# Mutating a nanobody against a Siphonobacter protein

The target is a 4'-phosphopantetheinyl transferase domain-containing protein from Siphonobacter.

Target sequence: MIDLVDLAQARRDSNWQRRGFLDKVFLPDEQQRIRTASDPDRMVWTLWSMKESVYKQHPAAGRAFVPLQIHCFELDRDSGLGRVSYQQSCLYTQTQHTHPYILTLASTVPVFDRARVLGLSESSYASQHAALRQAIRSEAALRYGDGAFVKDTDGAPYWQQTTTGLNIPLGISHHGHYGAFVLPTV

Starting nanobody, numbered sequentially rather than by an antibody scheme: EVQLVESGGGVVQPGGSLRLSCAASGFTLSKRVMYWYRQAAGIERELIASIFSSGDTFYVDSVKGRFTISRDNSENTMYLQMNSLRAEDTGLYYCARLKPLTYYSSGLALGSNFYWGQGTLVTVSS

Every structure and outcome here is computed, and none is measured.

## Phenylalanine 52 to tryptophan, glycine 107 to isoleucine

The binder's Phe52, in CDR2, sits against target Leu81, Arg83, Tyr92 and Pro110, while its Gly107, in CDR3, grazes target Val117. Do larger side chains help?

Result: Predicted binding is reduced, so the starting design remains the current lead. Tryptophan reaches target Glu74 and Gly82 but leaves Pro110, and binder Ser112 loses contacts. The larger ring may fit less well.

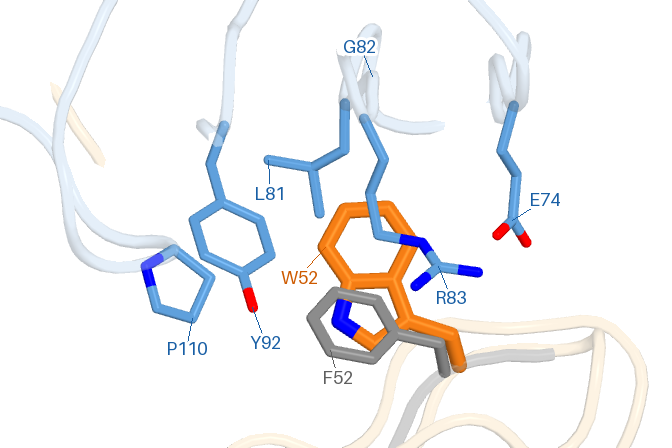
Phenylalanine 52 to tryptophan near target Leu81, Arg83 and Tyr92, with the old side chain gray, the new orange and the target blue. Each close-up shows one of several predicted models, with close polar atoms joined by dashes; the description keeps to bonds found in a majority of the models.

## Serine 53 to threonine, leucine 110 to isoleucine

Binder Ser53 brushes target Glu74, and binder Leu110 lies loosely near target Gln94, Gln96 and Ala115. What do two conservative mutations do?

Result: Predicted binding is essentially unchanged, and neither is kept. Isoleucine rests against both glutamines and makes a backbone hydrogen bond with Ala115. Lost contacts with target Asp78 and Ser79 may offset this.

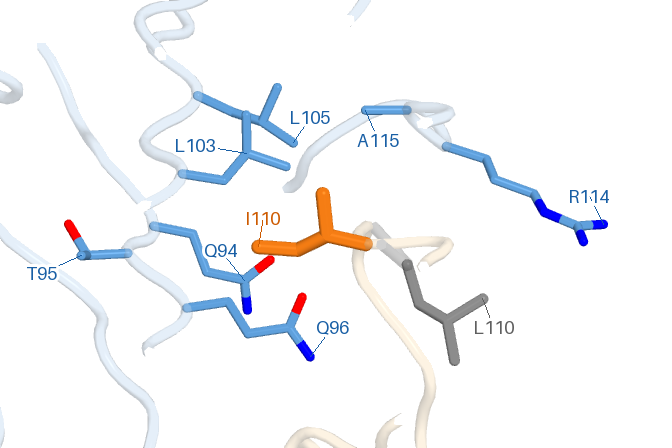
Leucine 110 to isoleucine beside target Gln94, Gln96 and Ala115.

## Arginine 97 to serine, serine 112 to arginine

In CDR3, Arg97 forms a salt bridge with target Asp78, while Ser112 touches target Val111 and hydrogen-bonds to the backbone of target Phe112. Can they trade side chains?

Result: The swap is predicted to weaken binding and is dropped. The salt bridge and hydrogen bonds disappear, and either loss could matter.

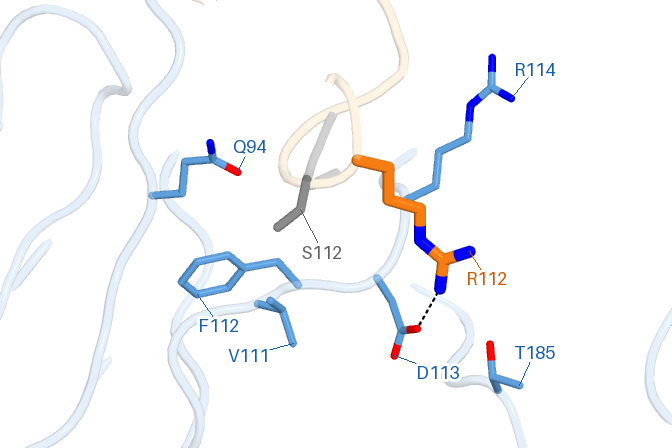
Serine 112 to arginine near target Val111, Phe112 and Asp113.

## Serine 106 to proline, glycine 107 to glutamate

These CDR3 residues skim target Tyr101 and Val117, respectively. How does the loop respond to stiffness and charge?

Result: Predicted binding stays about the same, and the current lead stands. Proline still skims Tyr101 and glutamate finds no steady partner, suggesting this stretch contributes little in this design.

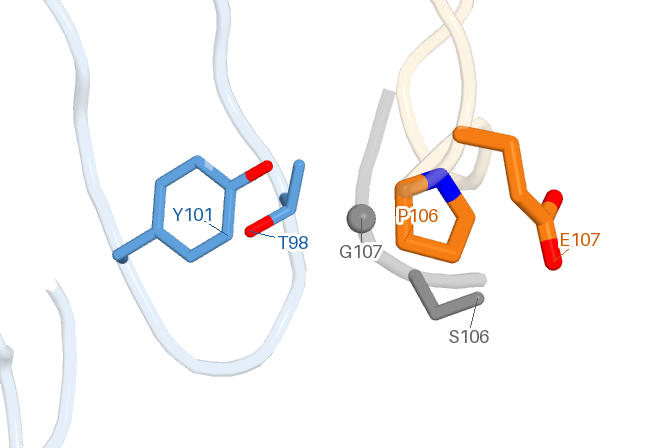
Serine 106 to proline and glycine 107 to glutamate near target Thr98 and Tyr101, with the old binder overlaid on the new pose.

## Phenylalanine 52 to valine, lysine 99 to tyrosine

Binder Phe52 covers the patch around target Leu81 and Tyr92, whereas binder Lys99 hardly reaches target Ser79. What if one loses a ring and the other gains one?

Result: Predicted binding is greatly reduced, and the mutant is discarded. It cannot be placed reliably on the target. Valine may be too small for the patch, though the tyrosine could also be responsible.

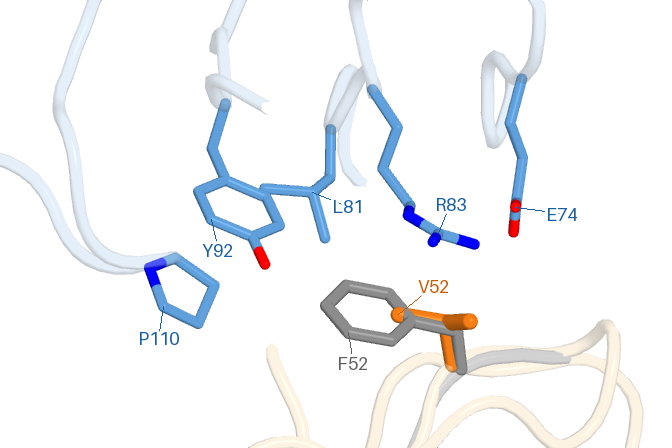
Phenylalanine 52 to valine, overlaid on the earlier pose near target Leu81, Tyr92 and Pro110.

## Glycine 111 to asparagine, serine 112 to phenylalanine

Binder Gly111 lightly touches target Gln94 and the loop at Phe112 to Arg114, whose backbone binder Ser112 holds. Is there room for more bulk?

Result: This mutant is predicted to weaken binding and is set aside. Asparagine hydrogen-bonds to target Arg114 and the ring meets target Gln94, Val111 and Phe112, but this apparently cannot replace serine's lost hydrogen bonds.

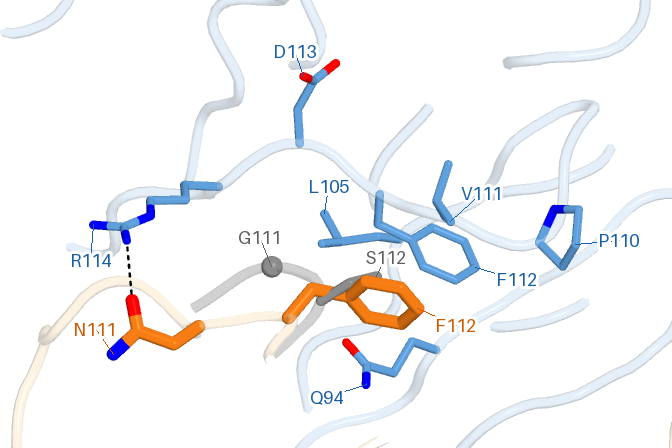
Glycine 111 to asparagine and serine 112 to phenylalanine near target Gln94, Phe112 and Arg114.

## Tyrosine 35 to glutamate, leucine 101 to isoleucine

Binder Tyr35 lies against target Pro110 and Val111, hydrogen-bonding to the proline's backbone. Binder Leu101 bonds to target Asp78 backbone to backbone and touches target Ser79, Gly80 and Gln94 to Gln96. How do an acid and an isomer fare?

Result: Predicted binding falls sharply, and neither is retained. No dependable pose emerges, but replacing an aromatic ring with a charge beside nonpolar residues is plausibly costly.

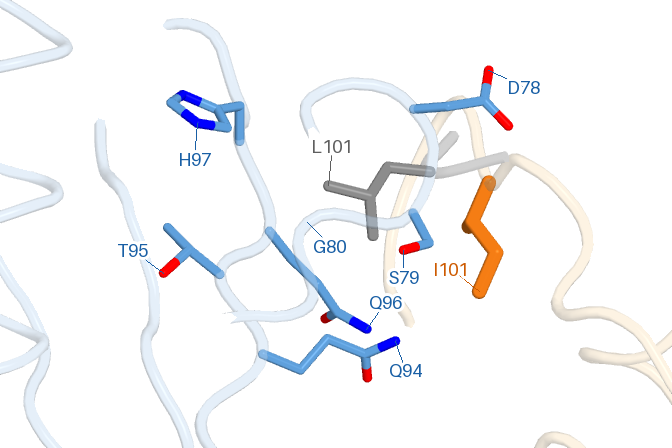
Leucine 101 to isoleucine, overlaid on the earlier pose near target Asp78, Ser79 and Gln96.

## Tyrosine 103 to serine, leucine 108 to glutamine

In CDR3, Tyr103 leans on target His97 and Thr98, and Leu108 grazes target Arg114. What happens with more polar side chains?

Result: Predicted binding is improved, and this mutant becomes the current lead. Neither new residue touches the target steadily, so the contacts do not explain the gain.

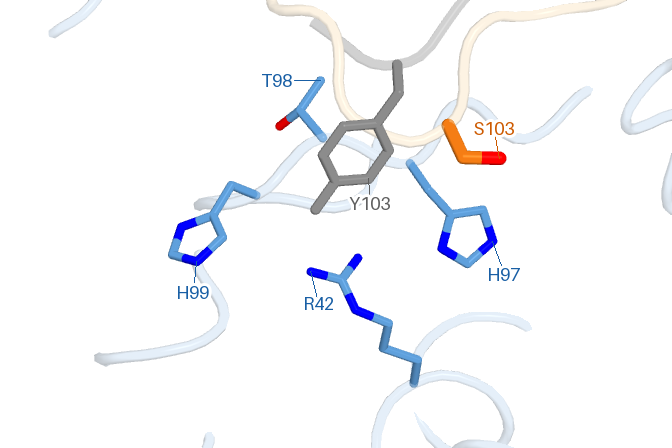
Tyrosine 103 to serine near target His97 and Thr98.

## Arginine 32 to glycine, glycine 111 to serine

Arg32, in CDR1, forms a salt bridge with target Asp78, while binder Gly111 brushes target Gln94 and the Phe112 loop. What follows from removing one side chain and adding another?

Result: The pair is predicted to weaken binding greatly and is rejected. Binder positions 32, 97 and 100 all let go of Asp78, and serine makes no lasting contact. Either that loosening or lost flexibility at 111 could contribute.

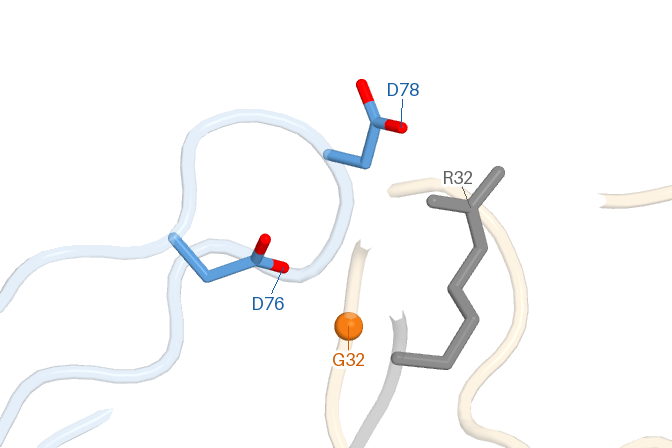
Arginine 32 to glycine near target Asp76 and Asp78.

## Glutamine 108 to leucine, glycine 111 to arginine

Binder Gln108 has no steady partner, and binder Gly111 still skims the target's Phe112 loop. Does restoring leucine alongside an arginine help?

Result: Predicted binding is reduced, so the current lead stays. Leucine grazes target Ala115, arginine holds nothing, and binder Leu110 leaves target Gln96, Leu103 and Leu105. A side chain at 111 may disturb its neighbor.

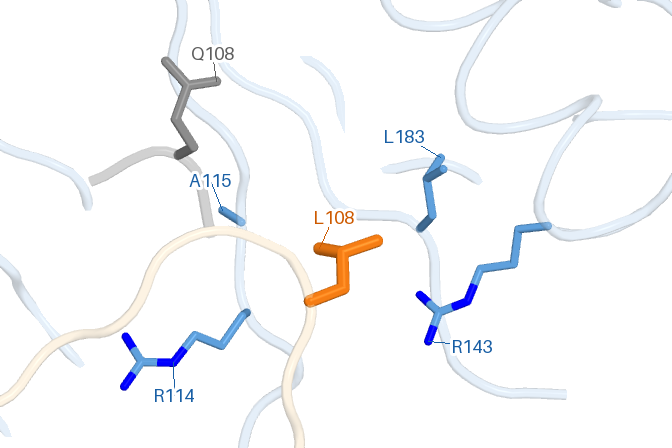
Glutamine 108 to leucine near target Arg114 and Ala115, with the old binder overlaid on the new pose.

## Phenylalanine 58 to leucine, alanine 109 to lysine

Phe58, in CDR2, nestles against target Tyr92, Val109 and Pro110, while binder Ala109 just reaches target Arg114 and Ala115. Can leucine and lysine take over?

Result: A large drop in predicted binding rules this mutant out. Its pose is uncertain, but lost aromatic packing and a positive charge near Arg114 are both possible causes.

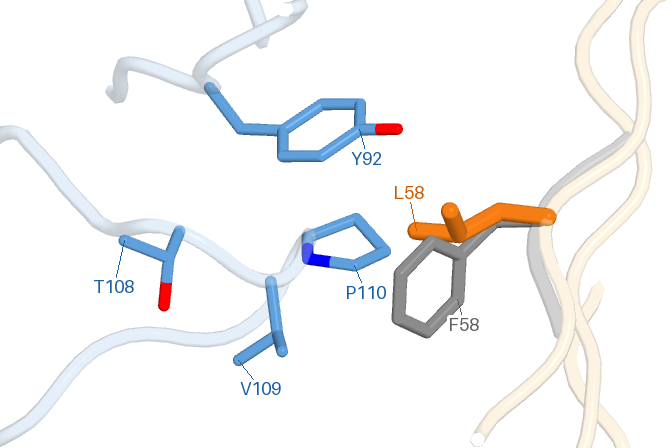
Phenylalanine 58 to leucine, overlaid on the earlier pose near target Tyr92, Val109 and Pro110.

## Serine 103 to threonine, leucine 110 to glycine

Binder Ser103 has no stable contact. In the current lead, Leu110 rests on target Gln96, Leu103 and Leu105 and bonds to the backbone of target Ala115. What does adding a methyl group while removing leucine's side chain do?

Result: The mutations are predicted to strengthen binding, and both are carried forward. Threonine touches target Thr98, and binder Gln108 meets target Arg114. The backbones of binder Gly110 and Gly107 hydrogen-bond to target Gln96 and Val117, respectively. Glycine may let CDR3 settle along the target's strand, though its effect is not isolated.

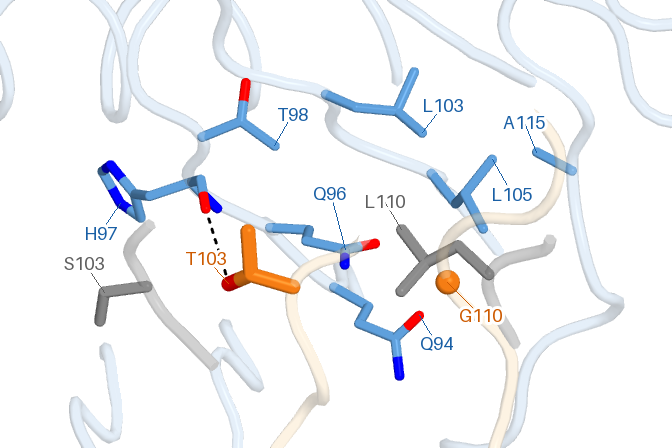
Serine 103 to threonine and leucine 110 to glycine near target Gln96, Thr98 and Ala115.

## Glycine 107 to aspartate, glycine 110 to phenylalanine

These binder glycines hold target Val117 and Gln96 through backbone hydrogen bonds. Do side chains add anything?

Result: Predicted binding is reduced, and both glycines stay. Phenylalanine contacts target Gln96, Tyr101, Leu103 and Val117, but the glycines' bonds vanish, as does one to target Gln94. The backbone arrangement seems to matter more than extra packing.

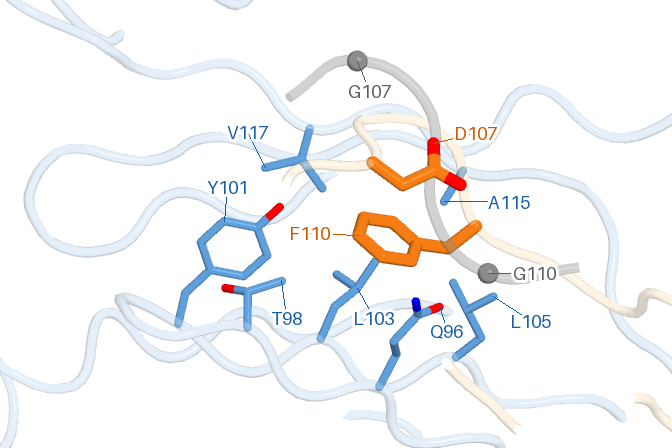
Glycine 107 to aspartate and glycine 110 to phenylalanine near target Gln96, Tyr101 and Val117.

## Phenylalanine 58 to tyrosine, leucine 101 to arginine

Binder Phe58 touches target Tyr92, Val109 and Pro110, and binder Leu101 touches target Ser79, Gln94 and Gln96. Do polar groups suit these sites?

Result: This mutant is predicted to weaken binding and is not kept. Tyrosine loses Tyr92, while arginine leaves both glutamines and bonds to the target backbone at Arg77 and Asp78. The nonpolar originals probably fit more snugly.

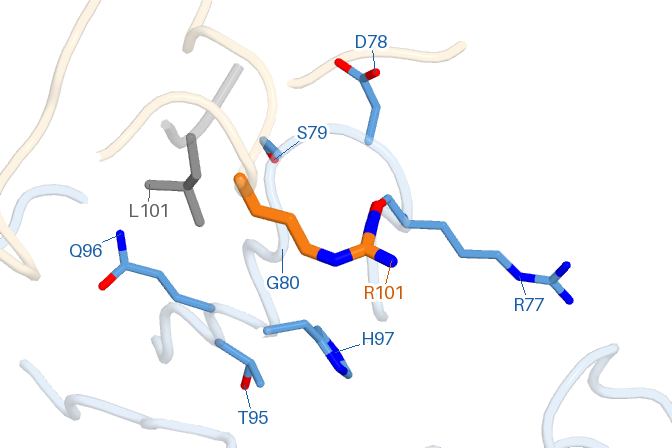
Leucine 101 to arginine near target Arg77, Asp78 and Gln96.

## Aspartate 56 to tryptophan, serine 106 to aspartate

Asp56, in CDR2, forms a salt bridge with target Arg83, while binder Ser106 has no steady partner. What if a ring replaces that acid and CDR3 gains a charge?

Result: Predicted binding is improved, making this the current lead. Tryptophan lies against Arg83 and hydrogen-bonds to target Tyr92, and the new aspartate's backbone bonds to target Arg116. Binder Ser53 and Gly110 gain bonds to target Asp76 and Arg114, respectively. Together these likely outweigh the salt bridge.

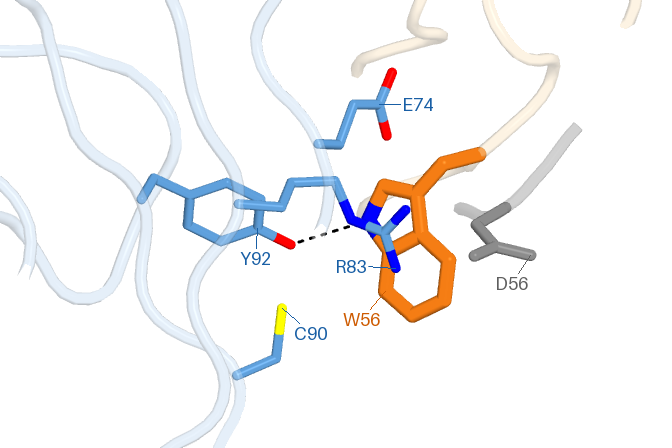
Aspartate 56 to tryptophan beside target Arg83 and Tyr92.

## Tyrosine 104 to glutamine, aspartate 106 to tyrosine

Binder Tyr104 grazes target Arg114, and the backbone of binder Asp106 bonds to target Arg116. Can the ring move two places along?

Result: Predicted binding is much reduced, and the current lead holds. Glutamine finds no partner and tyrosine only brushes target Thr98 and Tyr101. Bonds to target Gln96, Arg116 and Val117 disappear, suggesting CDR3 loosens.

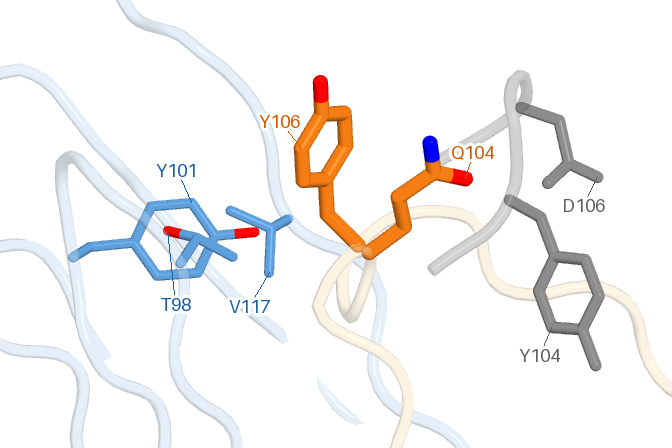
Tyrosine 104 to glutamine and aspartate 106 to tyrosine near target Thr98, Tyr101 and Val117, with the old binder overlaid on the new pose.

## Threonine 102 to asparagine, threonine 103 to histidine

Binder Thr102 bonds through its backbone to target Gln96, and binder Thr103 now only skims target Gln96, Thr98 and Tyr101. Do these side chains matter?

Result: There is little change in predicted binding, so both threonines remain. Asparagine keeps the backbone bond and histidine rests on Thr98, which may explain the tolerance.

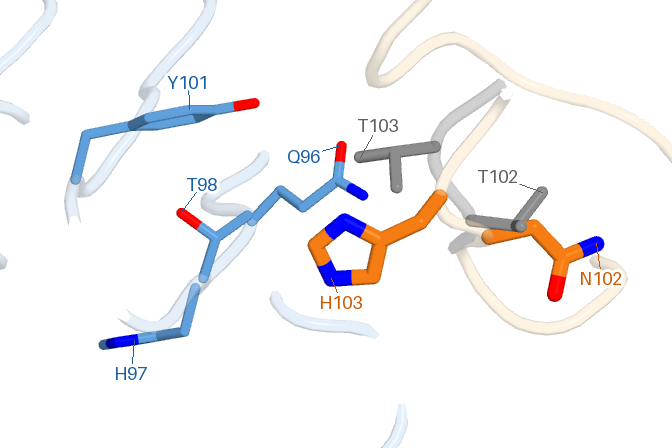
Threonine 102 to asparagine and threonine 103 to histidine near target Gln96 and Thr98.

## Threonine 103 to aspartate, glycine 111 to leucine

Binder Thr103 sits lightly by target Thr98, and the backbone of binder Gly111 bonds to target Gln94. How do charge and bulk fare here?

Result: The mutations are predicted to weaken binding substantially and are dropped. Neither new residue makes steady contact, the pose shifts, and bonds to target Asp76, Gln94, Gln96 and Val117 are lost. Leucine may not fit where glycine does, though aspartate could contribute.

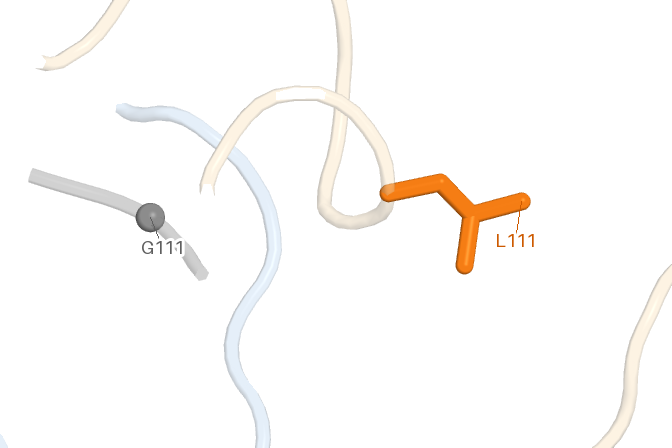
Glycine 111 to leucine, with the old binder overlaid on the new pose and no target residue close enough to draw.

## What this target wants from a binder

The best design overall combines aspartate 56 to tryptophan, tyrosine 103 to threonine, serine 106 to aspartate, leucine 108 to glutamine and leucine 110 to glycine. Its predicted binding is greatly improved over the start, with a confidently modelled interface.

Final sequence: EVQLVESGGGVVQPGGSLRLSCAASGFTLSKRVMYWYRQAAGIERELIASIFSSGWTFYVDSVKGRFTISRDNSENTMYLQMNSLRAEDTGLYYCARLKPLTTYSDGQAGGSNFYWGQGTLVTVSS

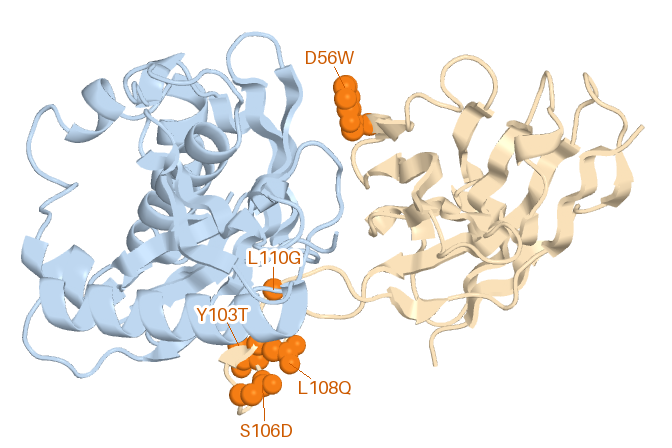
The final complex, with the target pale blue, the binder pale orange and side chains that differ from the start as orange spheres.

The predictions favor aromatic residues over the target surface formed by Leu81, Arg83, Tyr92 and Val109 to Val111. The binder supplies Tyr35, Phe52, Trp56 and Phe58. Shape appears important, since mutants with either larger or smaller residues at 52 or 58 fare worse.

They also favor a CDR3 that binds through its backbone. Binder Thr102, Asp106, Gly107 and Ala109 to Gly111 hydrogen-bond to target Gln94, Gln96 and Arg114 to Val117. Small residues seem to suit binder positions 109 to 112, particularly glycine at 110 and 111 and serine at 112, which holds the backbone of target Phe112. Binder Leu101 adds packing against the two glutamines, and binder Gln108 adds a polar contact with target Arg114. Binder positions 102 and 103 tolerate other polar residues.

The predictions argue against any side chain at binder position 111, bulk at 112, an acid at 35, and removing Arg32, although its salt bridge is absent from the final model. Because every mutant carries two mutations, each of these single-position preferences remains an inference.